The target is dihydrofolate reductase from Bacteroidota.

Target sequence: MKVTVIANISANGRILIADNPHHQLPPEAMEFYVQFVRQVGNIVIGLKTFENFLKFPKEVKELFKGVEIIILSDKPYTVDGYKTVSSPEEAVEYMSGKDVQEIAIGGGAGTFNAFIDKDLVTDIYFNVNPIITGAGAILGNNSELHSKFKYKEQILKNGFVQLHLAKEGIKTNL

Starting nanobody, numbered sequentially along the chain: DVQLVESGGGLVQPGGSLRLSCAASESGLHLYFIAWYRQGPGEQRELVAVIFTNDDLYYADSVKGRFTISRDNAKNMVYLLMSNLRPEDTAVYYCNRLFHEPWGQGTQVTVSS

Here is the predicted structure of the unmutated complex.
Amino acid sequence: MKVTVIANISANGRILIADNPHHQLPPEAMEFYVQFVRQVGNIVIGLKTFENFLKFPKEVKELFKGVEIIILSDKPYTVDGYKTVSSPEEAVEYMSGKDVQEIAIGGGAGTFNAFIDKDLVTDIYFNVNPIITGAGAILGNNSELHSKFKYKEQILKNGFVQLHLAKEGIKTNL
Amino acid sequence: DVQLVESGGGLVQPGGSLRLSCAASESGLHLYFIAWYRQGPGEQRELVAVIFTNDDLYYADSVKGRFTISRDNAKNMVYLLMSNLRPEDTAVYYCNRLFHEPWGQGTQVTVSS
Repeated sequence: MKVTVIANISANGRILIADNPHHQLPPEAMEFYVQFVRQVGNIVIGLKTFENFLKFPKEVKELFKGVEIIILSDKPYTVDGYKTVSSPEEAVEYMSGKDVQEIAIGGGAGTFNAFIDKDLVTDIYFNVNPIITGAGAILGNNSELHSKFKYKEQILKNGFVQLHLAKEGIKTNL
Repeated sequence: DVQLVESGGGLVQPGGSLRLSCAASESGLHLYFIAWYRQGPGEQRELVAVIFTNDDLYYADSVKGRFTISRDNAKNMVYLLMSNLRPEDTAVYYCNRLFHEPWGQGTQVTVSS
């Protein structure tokens, strides 16, 4: 099963949110997010990201119709029509039971790091924006984790470079 | 920015059909997410259909099964084929890149007996 993170980041590795006061994300970043999530058919997001999704215009929310939205929360939370999980492992287990081949991890920072820090991520799309900022969370908070990826693709888009990283094969380092 | 020009609107009877066209000022229209929107009298603009770069499609529930969005890469065109038209489909129709501004002038579709 693929577990794929989609993150907008600064050139110095800070997570960029859609309403960042110092950098407006280009429309192409949202276009990719929508296309990828629709293709995968699901997305795992944190509670704050879910609350922001509910505030989106109807036309934006309609683009996610048919997508299973799963809420990651370490606190009790229930909304009719949405699955809530308490851990990244529960999300993977839930989706494995549904014969799903890929899980999209949509953020925010806490959700990205919950999956990264447990070494559950198999694929990453980074939209690298040409800004250096001291604001925003850093991806990866587990100092004991050393996970290696390979570049699969890099594409210059309007306003950012998109990198696709994937884990491949079994490492035999000696 | 790419410039997009809508055409093909007109007056049609209920149950009729029209094909709207979206022409780009630059080649490479297939590299963009192209959306049709509409705005009826006194209404907010609504998303009608989208064609994505991987040819995935979106349709609003109000038009699903009646409208078809398509792309002709050789002609650098996107089309909206509207069938079984109803009076409530009366609107100015706009094509644009998904999530982009500004808007063109649009093309008027009027469905009236």

Nothing here rests on a binding measurement; every structure and every outcome is a prediction.

The first step, Thr53Phe in the binder's CDR2, ranked far lower than the starting design. Thr53 had made a hydrogen bond to the target's Gln35, whereas the variant could not be placed on the target with confidence. Phenylalanine has no hydroxyl and needs much more room, so it was probably a poor match for this polar contact. The starting design remained the incumbent.

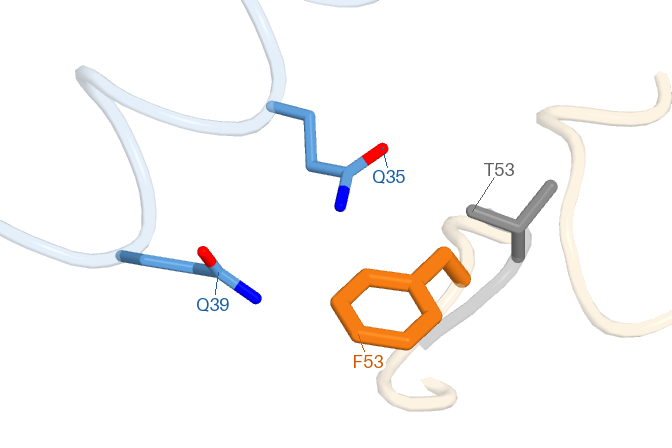
Thr53Phe beside the target's Gln35 and Gln39, with the old side chain gray, the new one orange and target residues blue. Here and below, any dashes link polar atoms that lie close in one sampled model; the discussion ignores those that don't recur across predictions.

With Phe52Glu, also in CDR2, predicted affinity fell steeply. The binder's ring had rested against the target's Val34 and Arg38, and no reliable complex emerged without it. Although glutamate might in principle pair with the arginine, the site appeared to need a nonpolar surface to cover the valine. The swap was dropped.

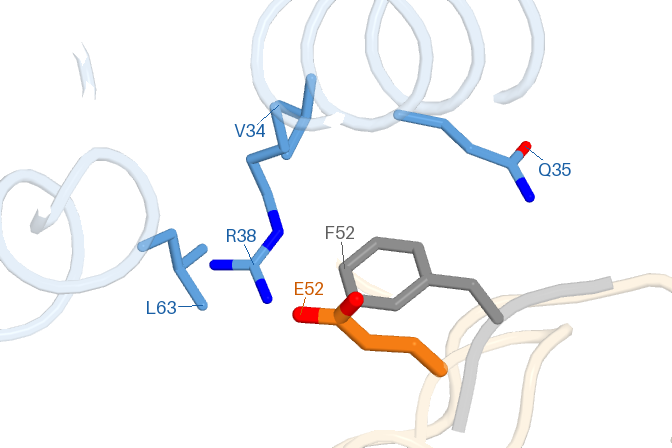
Phe52Glu with the target's Val34, Gln35, Arg38 and Leu63.

Leu98Arg, in CDR3, was inferior by the score and was not kept. The binder's leucine had lain against the target's Leu63, while the arginine variant's placement was uncertain. A long, charged side chain was presumably ill suited to a spot where two compact hydrocarbon groups had met.

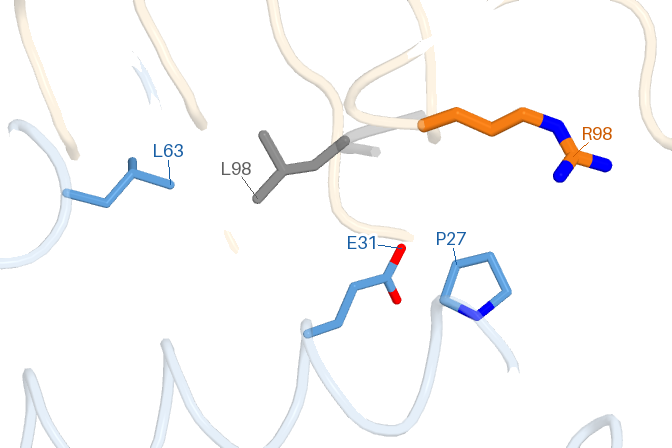
Leu98Arg near the target's Pro27, Glu31 and Leu63, with the variant superimposed on the earlier design's pose.

The next swap, Asp56Asn in CDR2, was predicted to be very harmful. Asp56 had formed a salt bridge with the target's Arg38, and the variant found no dependable binding mode. Because asparagine keeps nearly the same shape while giving up the charge, the result suggested that the charge itself mattered. Aspartate stayed.

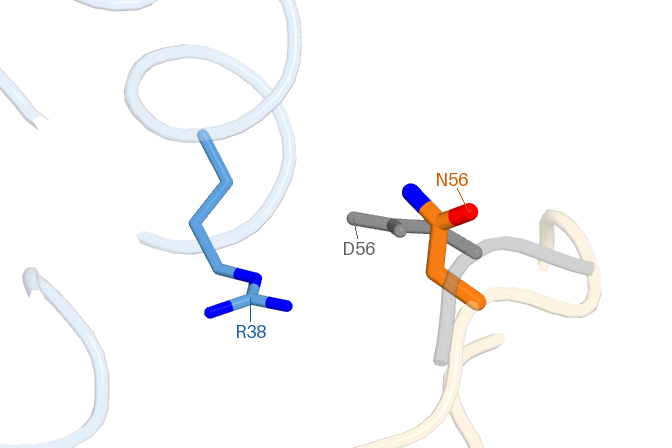
Asp56Asn next to the target's Arg38.

Predicted affinity rose with Tyr58Met, in CDR2, and this variant became the incumbent. The tyrosine had touched the target's Glu62 and Leu63; methionine retained the contact with Glu62. Other binder residues shifted as well. Phe33 exchanged the target's Glu31 for Val34, Phe52 exchanged Val34 for Leu63, and framework Asp61 gained a salt bridge to the target's Lys58, while Thr53 lost its hydrogen bond to Gln35. Shedding the tyrosine hydroxyl beside a partly nonpolar patch may have helped, but these mixed changes did not single out a cause.

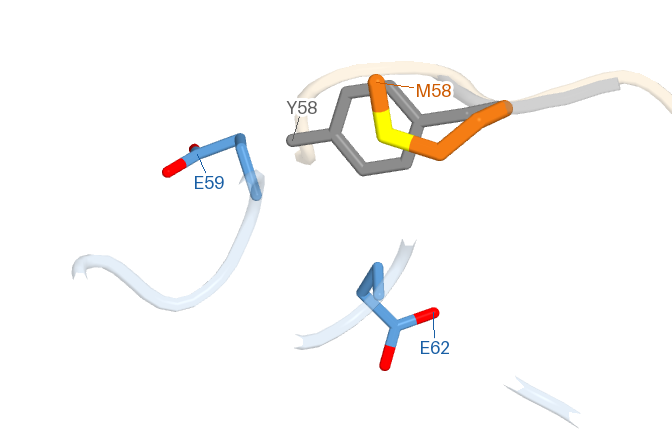
Tyr58Met with the target's Glu59 and Glu62, the old binder superimposed on the new pose.

Phe99Val, in CDR3, ranked far below the new incumbent. The binder's phenylalanine had reached across the target's Pro27, Met30, Glu31, Val34 and Leu63, and with valine the complex could no longer be modelled convincingly. Valine is also hydrophobic, but was probably too short to span this broad patch.

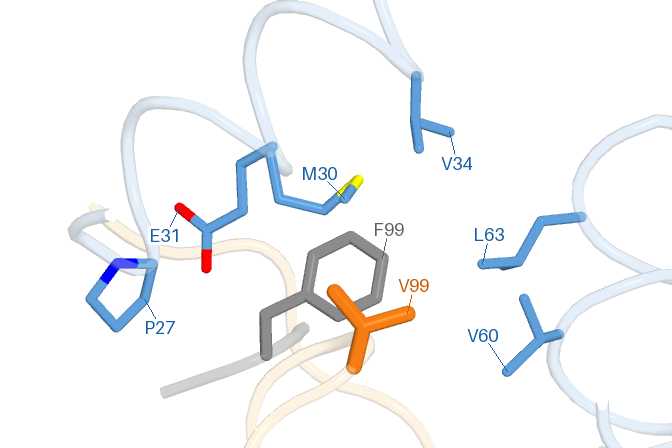
Phe99Val among the target's Pro27, Met30, Glu31, Val34, Val60 and Leu63.

At the same position, Phe99Ile was greatly inferior by the score. It too replaced the ring's wide set of contacts with an uncertain placement. An extra carbon relative to valine did not suffice, which suggested a need for the reach and flat face of an aromatic ring. Phe99 was retained.

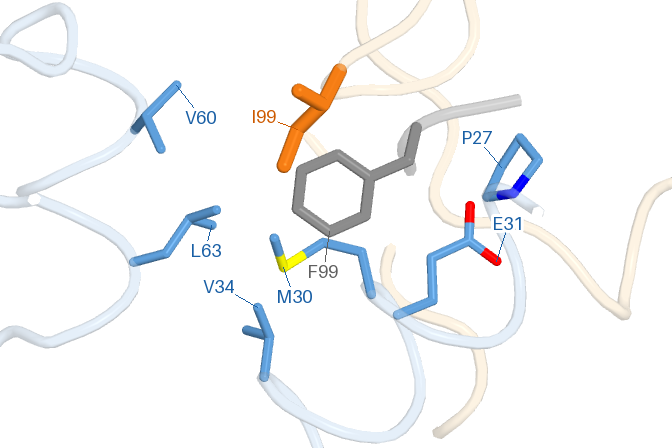
Phe99Ile facing the target's Pro27, Met30, Glu31, Val34, Val60 and Leu63.

Arg97Lys, another CDR3 swap, sent predicted affinity sharply down and was discarded. Arg97 had leaned on the target's Glu28 and formed salt bridges with both Glu28 and Glu31; the lysine variant yielded no trustworthy arrangement. Positive charge alone therefore seemed insufficient. Arginine's broad guanidinium group can donate hydrogen bonds in a geometry that lysine's single amino group cannot reproduce.

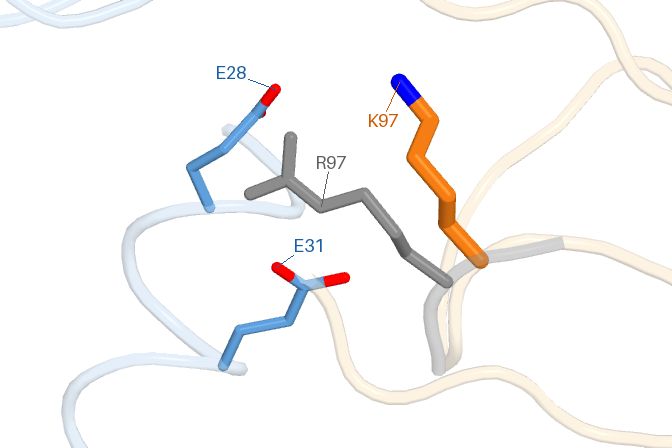
Arg97Lys beside the target's Glu28 and Glu31.

Phe33Val, in CDR1, was predicted to be helpful and joined Met58 in the incumbent. The ring had contacted the target's Val34, Gln35 and Arg38, whereas valine touched only Glu31. Meanwhile the binder's Phe52 moved from Leu63 onto Val34 and Gln35, and framework Leu47 took up contact with Leu63. Asp61 lost its bridge to the target's Lys58, and Arg97 no longer pressed against Glu28, though it kept that salt bridge. One plausible reading was that the smaller residue left room for Phe52 to settle against the target helix.

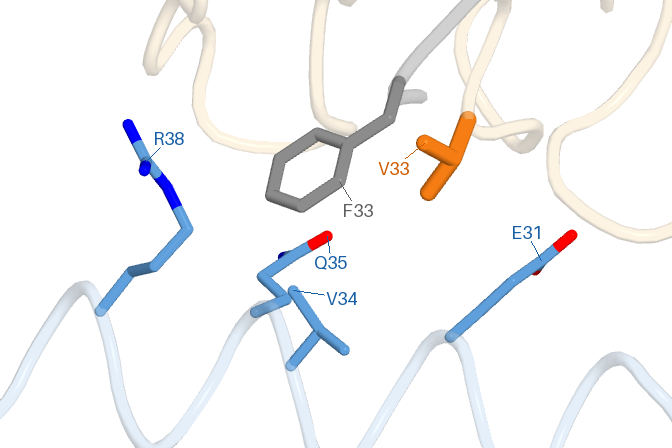
Phe33Val with the target's Glu31, Val34, Gln35 and Arg38.

The step to Leu98Tyr ranked much lower and left the incumbent unchanged. The binder's leucine had only grazed the target's Pro27, Glu31 and Leu63, yet tyrosine made the whole placement doubtful. Such light contacts hardly accounted for so large a loss. Together with the arginine result, it suggested limited room for a larger side chain with a polar tip.

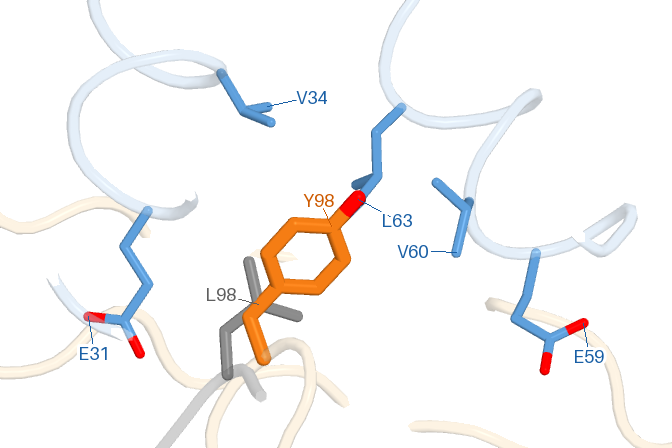
Leu98Tyr near the target's Glu31, Val34, Glu59, Val60 and Leu63.

Met58Phe was superior by the score and was carried forward alongside Val33. In this background both methionine and phenylalanine lay against the target's Glu62 and Leu63, and the only change elsewhere was that the binder's Phe99 lost touch with Pro27. The contacts thus did not explain the gain. A rigid ring may have covered the patch better than a flexible chain, without restoring the hydroxyl of the original tyrosine.

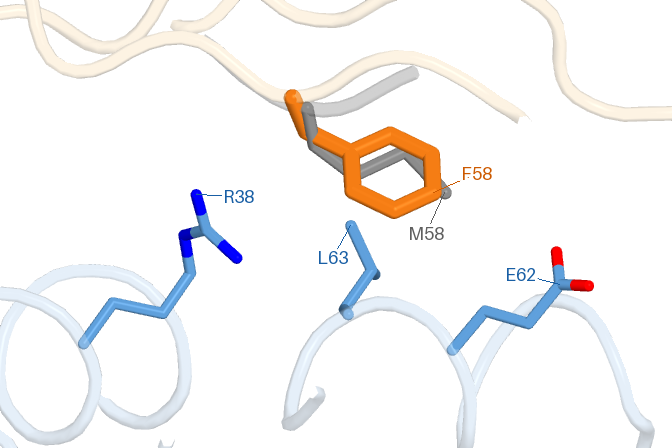
Met58Phe with the target's Arg38, Glu62 and Leu63.

Predicted affinity fell with Thr53Asp, which was not adopted. In the incumbent, Thr53 was again bonded to the target's Gln35, now through both its backbone and its side chain. Aspartate kept a hydrogen bond but lost the backbone one. Taken with the phenylalanine result, this pointed to a small, neutral, polar residue as the better fit.

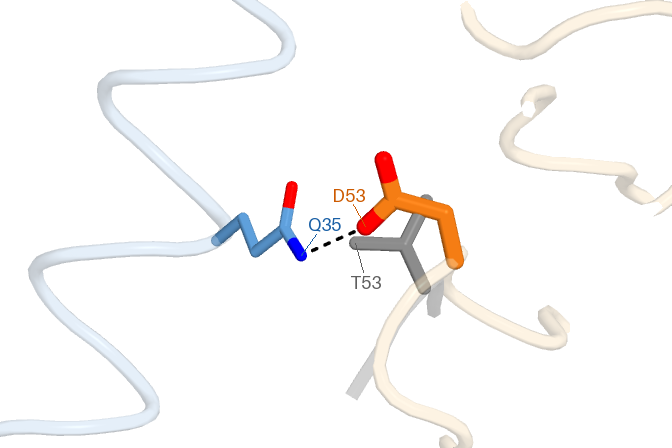
Thr53Asp beside the target's Gln35.

Arg97Pro was predicted to be harmful, so arginine stayed. The salt bridge to the target's Glu28 disappeared, and proline made no lasting contact in its place. Proline has neither the reach nor the charge for that pairing, and its constrained backbone may also have disturbed CDR3.

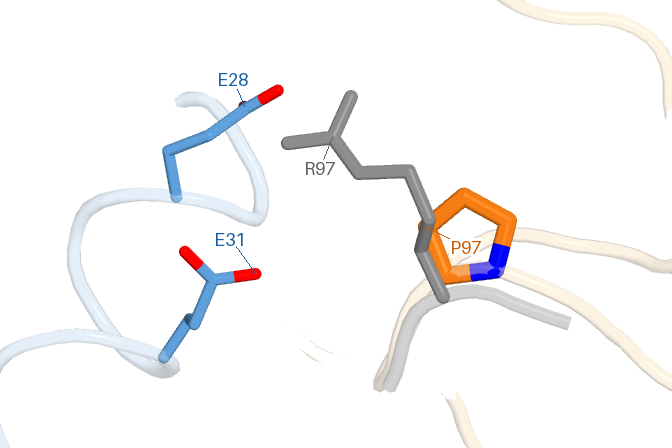
Arg97Pro with the target's Glu28 and Glu31.

Phe99Asn ranked below the incumbent and was set aside. The ring had covered the target's Met30, Glu31, Val34 and Leu63, while asparagine merely brushed Val60. The binder's Arg97 gained a salt bridge to Glu31, but His100 lost a hydrogen bond to Glu28. As with valine and isoleucine, a smaller side chain apparently left this largely nonpolar patch poorly covered.

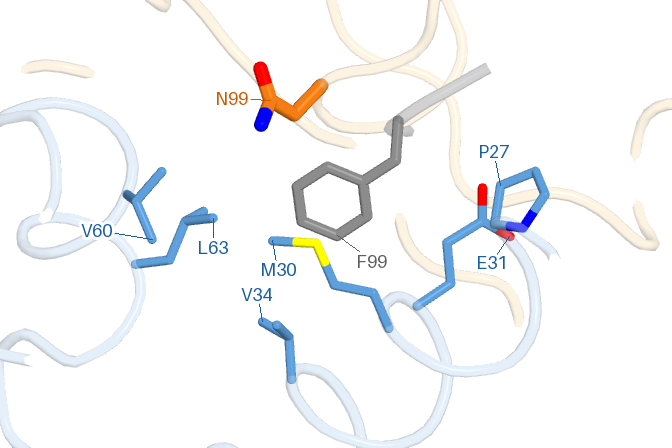
Phe99Asn among the target's Pro27, Met30, Glu31, Val34, Val60 and Leu63.

Arg97His was inferior by the score. Histidine gave up the salt bridge to the target's Glu28 and made only faint contact with Glu31. The binder's Leu98 shifted from Leu63 to Glu31, and Leu47 gained contact with Glu59. Shorter than arginine and mostly uncharged at neutral pH, histidine was probably a weak partner for these glutamates. The incumbent stood.

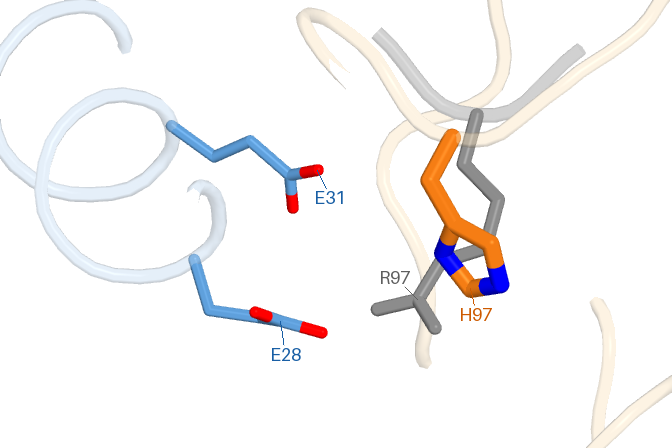
Arg97His near the target's Glu28 and Glu31.

The best design overall carried Phe33Val and Tyr58Phe, the latter reached by way of methionine. It ranked far higher than the starting nanobody, and its interface was predicted with confidence.

Final sequence: DVQLVESGGGLVQPGGSLRLSCAASESGLHLYVIAWYRQGPGEQRELVAVIFTNDDLFYADSVKGRFTISRDNAKNMVYLLMSNLRPEDTAVYYCNRLFHEPWGQGTQVTVSS

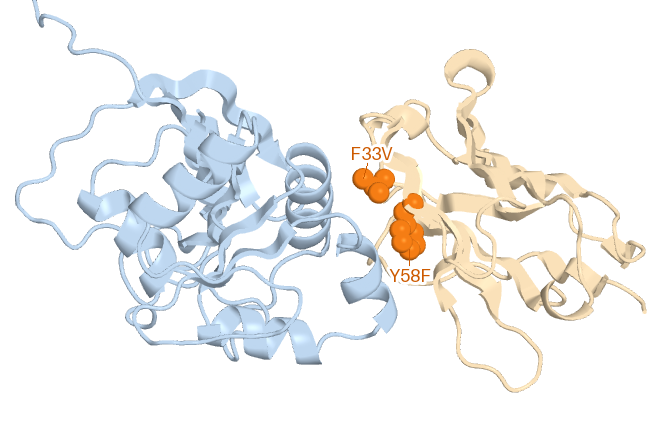
The whole final complex, with the target pale blue, the binder pale orange and the side chains that differ from the start as orange spheres.

For this largely helical site, the predictions favored nonpolar coverage combined with specific polar pairings. The binder's Phe99 covered the target's Met30, Glu31, Val34 and Leu63, and Phe52 lay over Val34, Gln35 and Arg38. Binder position 58 did best with phenylalanine against Glu62 and Leu63, position 98 with leucine beside Leu63, and position 33 with the smaller valine. The favored polar partners were the binder's Asp56 for the target's Arg38, Arg97 for Glu28, and Thr53 for Gln35. Binder residues Leu47, Asn54, Leu57, Asp61 and His100 added contacts, but were never varied.

The predictions argued against shrinking the binder's side chain at 99, putting an acid at 52, placing bulk or a negative charge at 53, or using a larger, more polar residue at 98. They also disfavored neutralizing Asp56 or replacing Arg97, even with substitutes as similar as asparagine and lysine.